# Interface Edits in a Minibinder Against a PD-(D/E)XK Nuclease Domain-Containing Protein

The target was a PD-(D/E)XK nuclease domain-containing protein from Erysipelotrichales.

Target sequence: MYMIFICSYFQNAKDTDFENLYNAFETANEKLFTTTYRNILETLPSSFDLKDENSYHMMVLGLCAWMRNIYEVESNREEGLGRGDIVLIAKRNDIPSYVLEFKYSKEECDLDQLANVAIQQIIYKKYDMKLKDKIIYIGLAHHKKSVKVKWINKD

Starting binder sequence: SDEEEEKELKKDLKKIKAKVKRIVREENLDKEEIKELGYDAKDELLEKTKGIKSPRLILLAFLGLLQFIDEVIEEQEERRKQ

Predicted starting complex, target first:
Amino acid sequence: MYMIFICSYFQNAKDTDFENLYNAFETANEKLFTTTYRNILETLPSSFDLKDENSYHMMVLGLCAWMRNIYEVESNREEGLGRGDIVLIAKRNDIPSYVLEFKYSKEECDLDQLANVAIQQIIYKKYDMKLKDKIIYIGLAHHKKSVKVKWINKD
Amino acid sequence: SDEEEEKELKKDLKKIKAKVKRIVREENLDKEEIKELGYDAKDELLEKTKGIKSPRLILLAFLGLLQFIDEVIEEQEERRKQ
């Protein structure tokens, strides 16, 4: 039963959503990223239970993994903690690298503040010491299918 | 082709799932141990999808793995409770 629902989502997903994500990352276009990501969340079948930070992390990893022609894709975790971020390390000098941090709230809350927490955690981890010149931090705070995106250029 | 990619990815995913189920049952893992195994399975799937061009197939594989791990946890929790 669940595989049938996932296949229906897959057949209904637009190729343009994947292309739009690729273009948003390649051109550092926050508005295109945010619009596309919200559309993906809104069209995801309700039978797929996004119930914790790992659910969103896994979904976004699946969305990004095909872009490995221009990014090294890293999925980081601390052992035993279940927490993860995604790092997109640019293979080209003309595109930025990205650090994505995920937050989830089971209850309705101030997603703007939760997204700020995600950004502060990226800053604390000091990824800029390991990456090339241009880095963008993306904090993603979720409640059900709602998301707040914080997008910080680290020049 | 997309059909060849789908066949290979389904084969690889089936192997990953079988390995997870075997380890869970043989080692009688608890919920937290299964979550850790799920992270290892995720890393393996990330590696196995490197040659796949279709973004839809890759997304489906990761979403399918996520649901599979949840099912394994539920089944194992029932088994451990008798």

All structures and effects on binding described here were predicted computationally, and none was measured in a laboratory.

## Along helices 2 and 3

The first variant, D70Y, was predicted to be harmless but no improvement, so the starting design remained the reference, the best design so far. Binder Asp70 had formed a salt bridge with target Lys51. Tyrosine instead lay against target Lys51 and Asp52 and hydrogen-bonded to Asp52 and Ser55, apparently an even exchange.

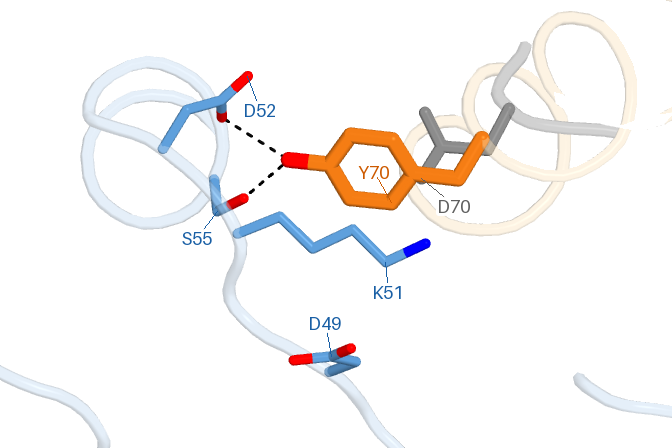
D70Y, with the old side chain in gray, the new one in orange, and target Lys51, Asp52 and Ser55 in blue. In every panel, a dashed line is a polar contact in that particular model; the text goes by what most predictions agree on, which may be fewer bonds.

K42M+L46S+R56A+L57R was a far poorer predicted binder. Binder Arg56 gave up its salt bridge to target Asp15 and its contact with Phe10 and Phe18, while binder positions 42 and 46 both lost their hold on target Leu61. The new Arg57 only grazed the target. Lost nonpolar contact probably contributed, although no single edit could be blamed.

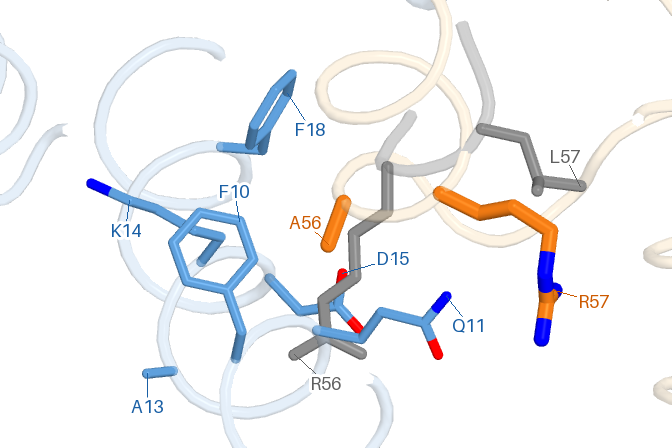
R56A+L57R beside target Phe10, Gln11, Asp15 and Phe18.

K42S+L59F+G64I+D70Y was a better predicted binder and became the reference. Binder Phe59 reached target Ile40 and Leu44 in the hydrophobic pocket that leucine had occupied, and binder Ile64 met target Met3 where glycine had made no steady contact. The binder's Tyr70 again lay against target Lys51 and Asp52, while its Ser42 largely withdrew. Fuller nonpolar contact may explain the gain, which belonged to the edits jointly.

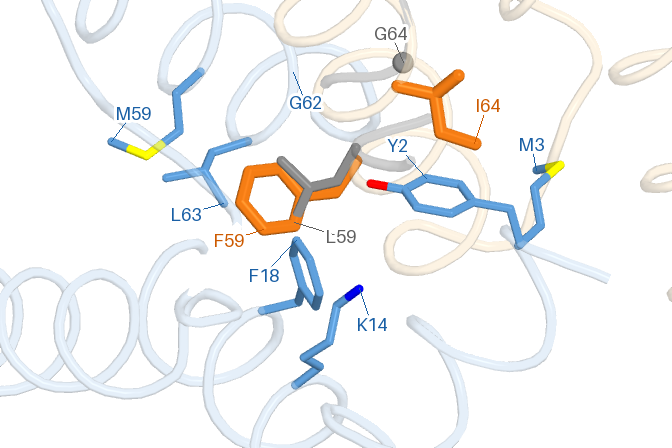
L59F+G64I among target Met3, Phe18, Met59, Gly62 and Leu63.

Against this new reference, Q67E was predicted to be harmless and was not kept. Glutamate traded glutamine's contacts with target Tyr2 and Phe48 for a hydrogen bond to target Tyr9.

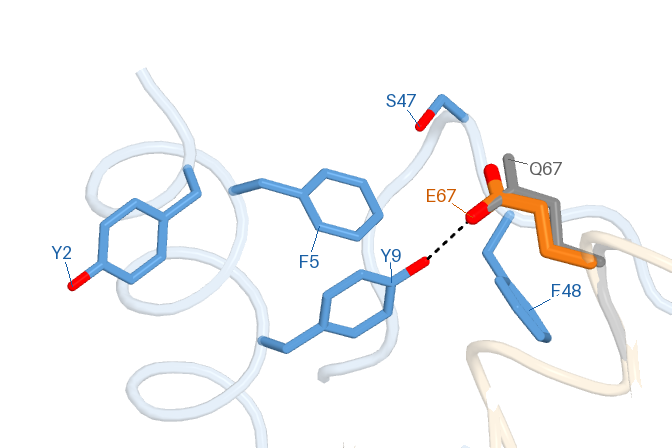
Q67E near target Tyr2, Tyr9 and Phe48.

## The polar edge

A poorer predicted binder came from K35S+Y39E+P55I+Q67H. Binder position 35 lost its salt bridge to target Asp52, and position 39 its hydrogen bond to the backbone of target Arg83. The binder's Ile55 and His67 kept similar neighbours, but its Phe59 and Leu63 lost contact with target Ile40 and Met59, respectively, suggesting a looser hydrophobic core.

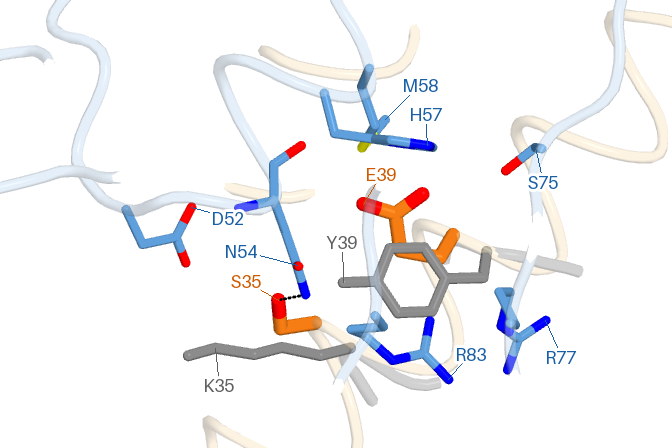
K35S+Y39E facing target Asp52, Asn54, His57, Arg77 and Arg83.

Y39D was neither a better nor a poorer predicted binder, and the reference stood. Aspartate formed a salt bridge with target Arg83, perhaps offset by the loss of the bridge between binder Glu36 and target Arg77. The aromatic ring appeared dispensable.

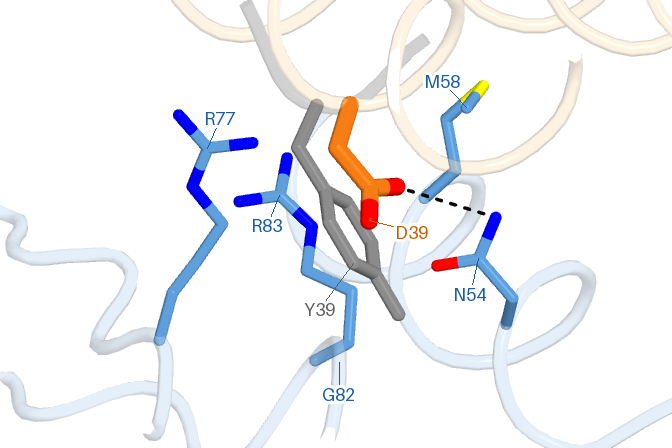
Y39D beside target Asn54, Arg77 and Arg83.

E74D was likewise predicted to be harmless and was set aside. The shorter acid preserved the salt bridge with target Lys51.

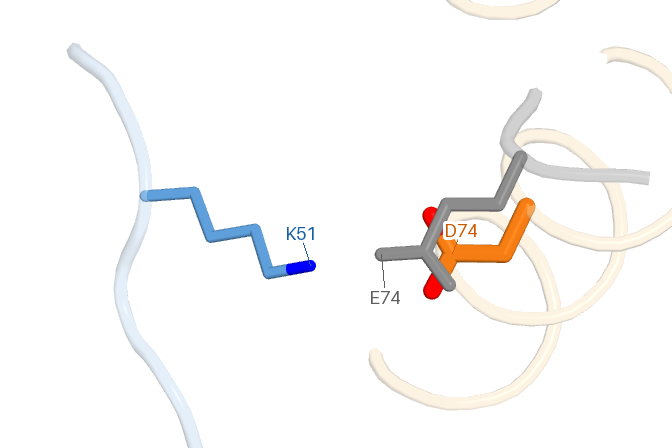
E74D opposite target Lys51.

## The hydrophobic pocket and its surroundings

P55L+R56W+F59W+Y70D was predicted to be very harmful. Both tryptophans made extensive contacts, yet binder Ile58 parted from target Trp66, and binder Asp70 put a negative charge close to target Asp52. Crowding and charge repulsion were plausible causes but could not be separated.

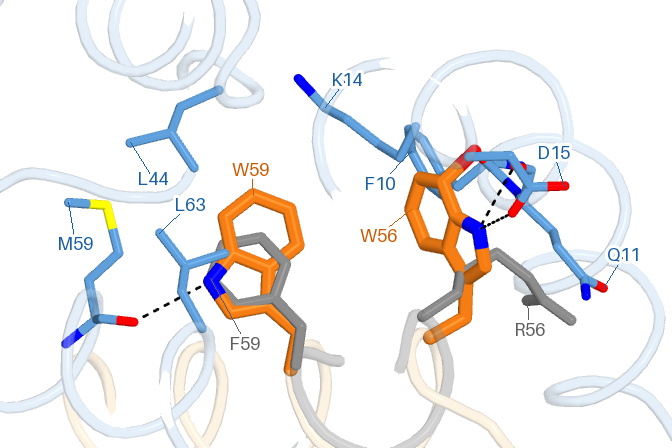
R56W+F59W among target Phe10, Gln11, Lys14, Asp15 and Met59.

P55L+I58E+F62Q+I64H also gave a far poorer predicted binder. Binder Glu58 scarcely reached target Trp66, against which isoleucine had rested, and binder Gln62 lost the phenylalanine's contact with target Leu61. The other edited positions kept their partners. Polar side chains probably suited this nonpolar stretch of the target badly.

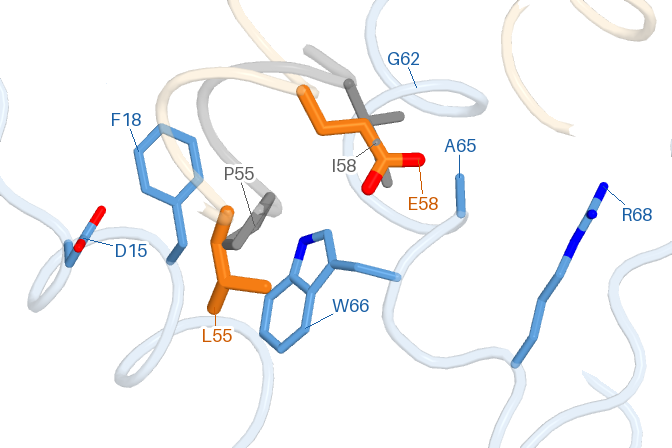
P55L+I58E near target Phe18, Ala65 and Trp66.

Taken together, Y39G+E44V+F59W+L60Q was predicted to be harmless, leaving the reference unchanged. Binder Gly39 hydrogen-bonded through its backbone to target Arg83, while binder Trp59 kept the pocket contacts and added target Ala13. The binder's Gln60 drew away from target Ile6 and Cys7, and its Val44 made no steady contact. Opposing effects could have cancelled.

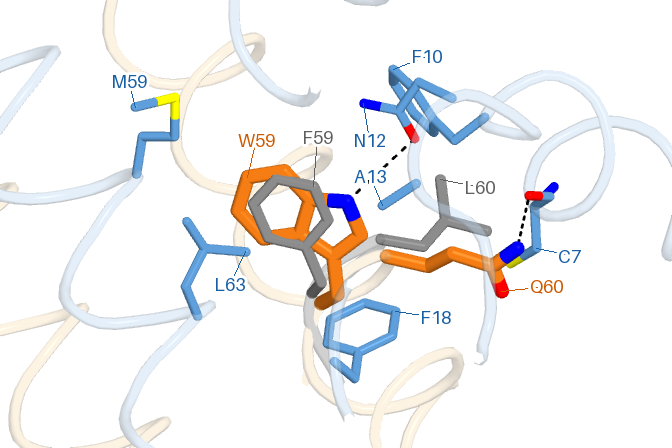
F59W+L60Q among target Cys7, Phe10, Ala13, Phe18 and Met59.

On its own, F59W was predicted to be harmful. Tryptophan touched the same residues as phenylalanine and added a hydrogen bond to the backbone of target Met59, so the contacts did not explain the decline. The larger ring may have fitted less comfortably, a cost that other edits could have masked in the preceding variant.

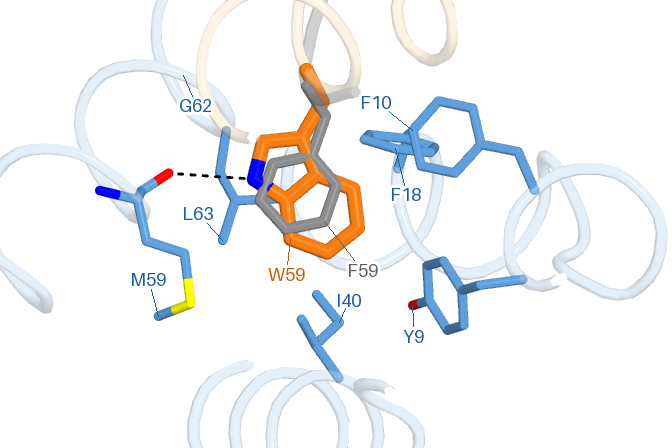
F59W surrounded by target Phe18, Ile40, Met59, Gly62 and Leu63.

## The Arg77 flank and the middle of helix 3

D40W was predicted to be harmless and was not adopted. The salt bridge to target Arg77 disappeared and tryptophan found no lasting partner, implying that this charge pair contributed little by itself.

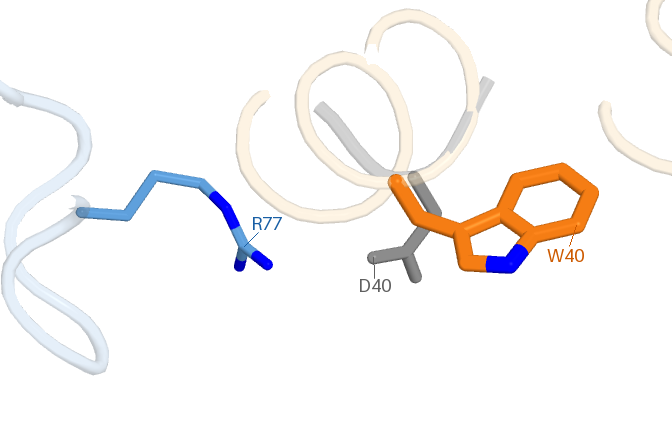
D40W beside target Arg77.

Y39E+P55M+L65W+L66F was a far poorer predicted binder. Binder Glu39 lost the tyrosine's hydrogen bonds to target Asn54 and Arg83, and binder Phe66 exchanged target Met58 for Phe48. The binder's Met55 and Trp65 retained their predecessors' partners, but its Leu63 separated from target Met59. The added bulk may have disturbed the seating of helix 3.

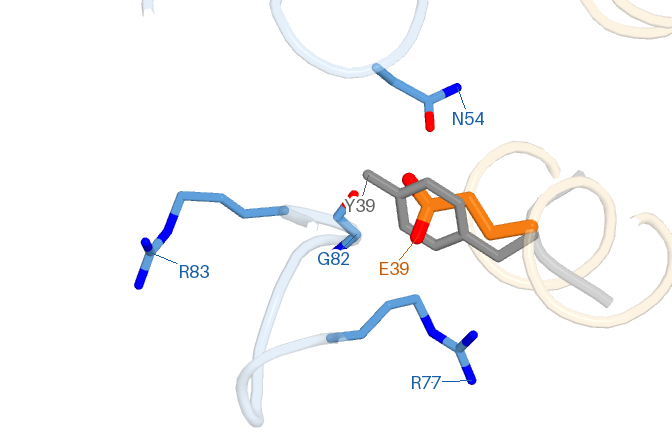
Y39E facing target Asn54, Arg77, Gly82 and Arg83.

With L60Q, the design was a comparable predicted binder, and leucine was retained. Glutamine stayed against target Cys7 and met Phe10 in place of Ile6, so this position evidently tolerated a polar side chain.

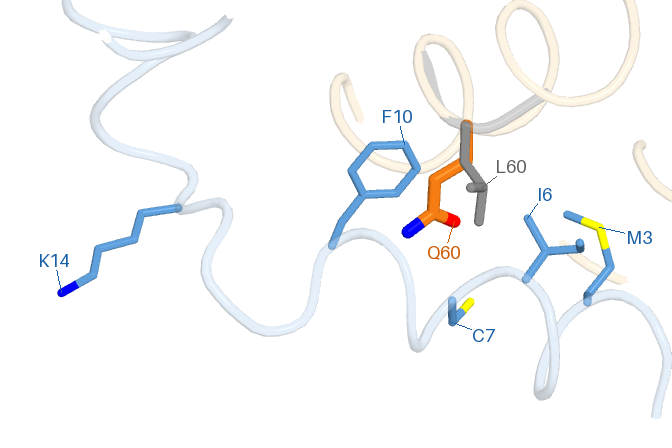
L60Q near target Ile6, Cys7 and Phe10.

L63F was predicted to be harmful. Phenylalanine kept the leucine's partners, target Leu44, Phe48 and Met59, but binder Phe59 lost target Ile40 and binder Tyr70 lost target Lys51. A ring here may have propped neighbouring side chains away from the surface.

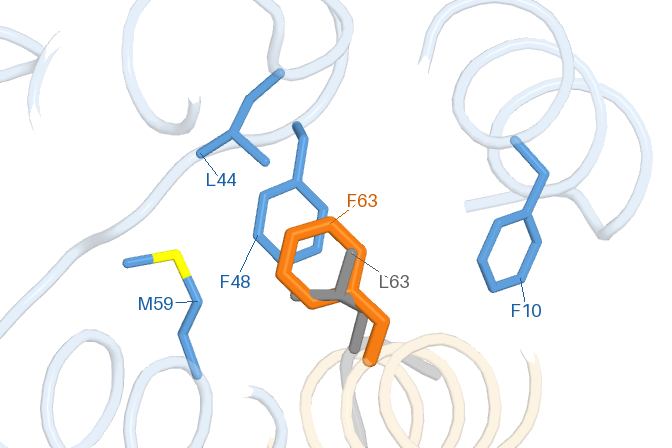
L63F among target Leu44, Phe48 and Met59.

E36S+Y39E+L46D+L63D was predicted to be very harmful. The binder could not be placed reliably on the target, so its new contacts were unknown. Binder Leu46 had covered target Leu61 and Ala65, and binder Leu63 had covered target Leu44, Phe48 and Met59. Burying aspartates against such nonpolar surfaces would probably be costly.

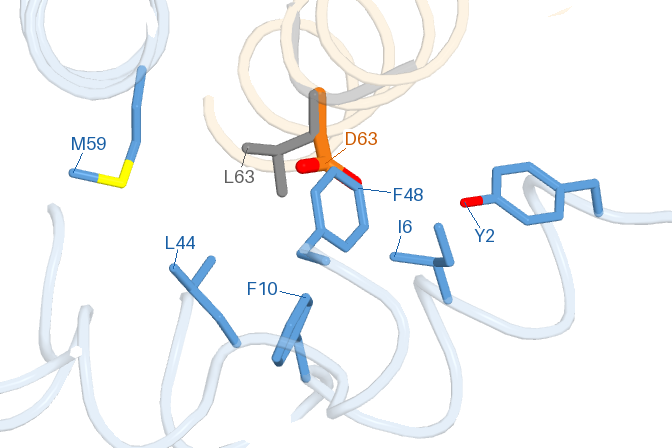
L63D, with the variant laid onto the reference's pose, beside target Leu44, Phe48 and Met59.

## The rim of the interface

P55S was predicted to be harmless but was not carried forward. Serine touched target Phe18 and Trp66 as proline had, suggesting that the proline ring was not essential.

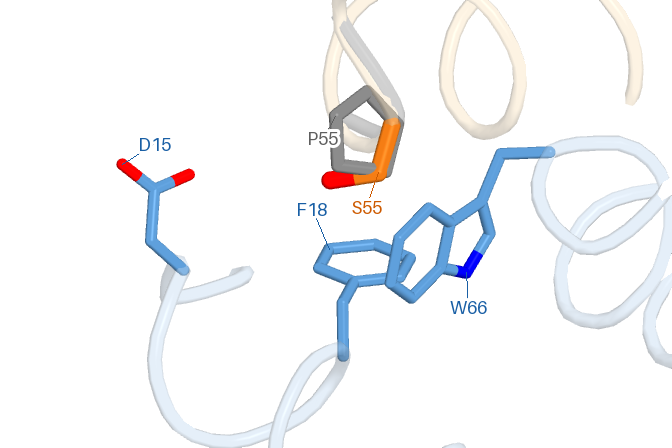
P55S next to target Asp15, Phe18 and Trp66.

K50E+L60H+L66N+Q67N gave a similar predicted binder and did not replace the reference. Binder Glu50 nearly lost touch with target Arg68. However, binder His60 hydrogen-bonded to target Asn12 and the Phe10 backbone, and the new asparagines found target Ser55 and the backbone of Ser47 and Asp49. These polar partners may have compensated for the removed leucines.

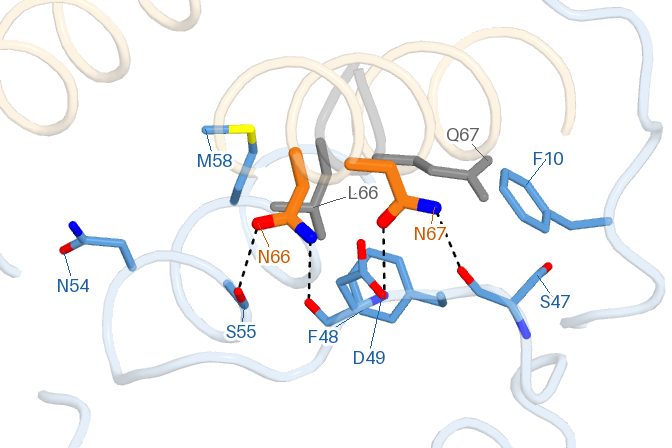
L66N+Q67N alongside target Ser47, Phe48, Asp49 and Ser55.

Y39G alone was predicted to be helpful, and this variant became the reference. Glycine gave up the tyrosine's contacts with target Asn54 and Gly82 and hydrogen-bonded to target Arg83 through its own backbone. Meanwhile, binder Phe59, Ile64 and Leu66 gained contact with target Tyr9, Ile6 and Met59, respectively. Removing the side chain perhaps let the binder settle closer, a benefit that may earlier have offset F59W.

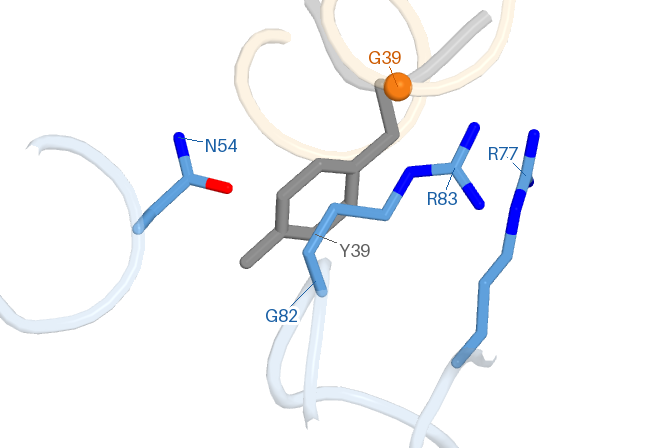
Y39G facing target Asn54, Arg77, Gly82 and Arg83.

## The whole interface

The best design carried Y39G+K42S+L59F+G64I+D70Y. It was a far better predicted binder than the starting design, and its interface was modelled with confidence.

Final binder sequence: SDEEEEKELKKDLKKIKAKVKRIVREENLDKEEIKELGGDASDELLEKTKGIKSPRLIFLAFLILLQFIYEVIEEQEERRKQ

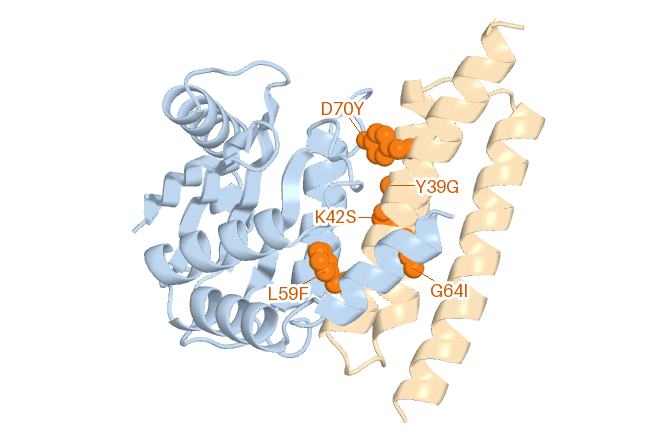
The final complex, with the target in pale blue, the binder in pale orange and the side chains that differ from the start as orange spheres.

The predictions favored a hydrophobic face on binder helix 3 with closely matched side-chain sizes. Binder Phe59 suited the pocket lined by target Phe18, Ile40, Leu44 and Met59, and binder Leu63 suited the surface beside target Phe48. Nonpolar residues at binder positions 46, 58, 62 and 64, together with Arg56 and Tyr70, also appeared favorable, although that support came only from combined edits.

On helix 2, the predictions favored glycine at binder position 39, opposite the target loop bearing Arg83. Binder positions 55, 60, 66 and 67 accepted suitable polar side chains, and the salt bridge made by binder Asp40 was dispensable. The clearest edits to avoid were enlargements in the core, to tryptophan at binder position 59 or phenylalanine at 63. Less directly, the predictions also argued against charged or polar residues at binder positions 46, 58, 62 and 63, where the target presented a largely nonpolar surface.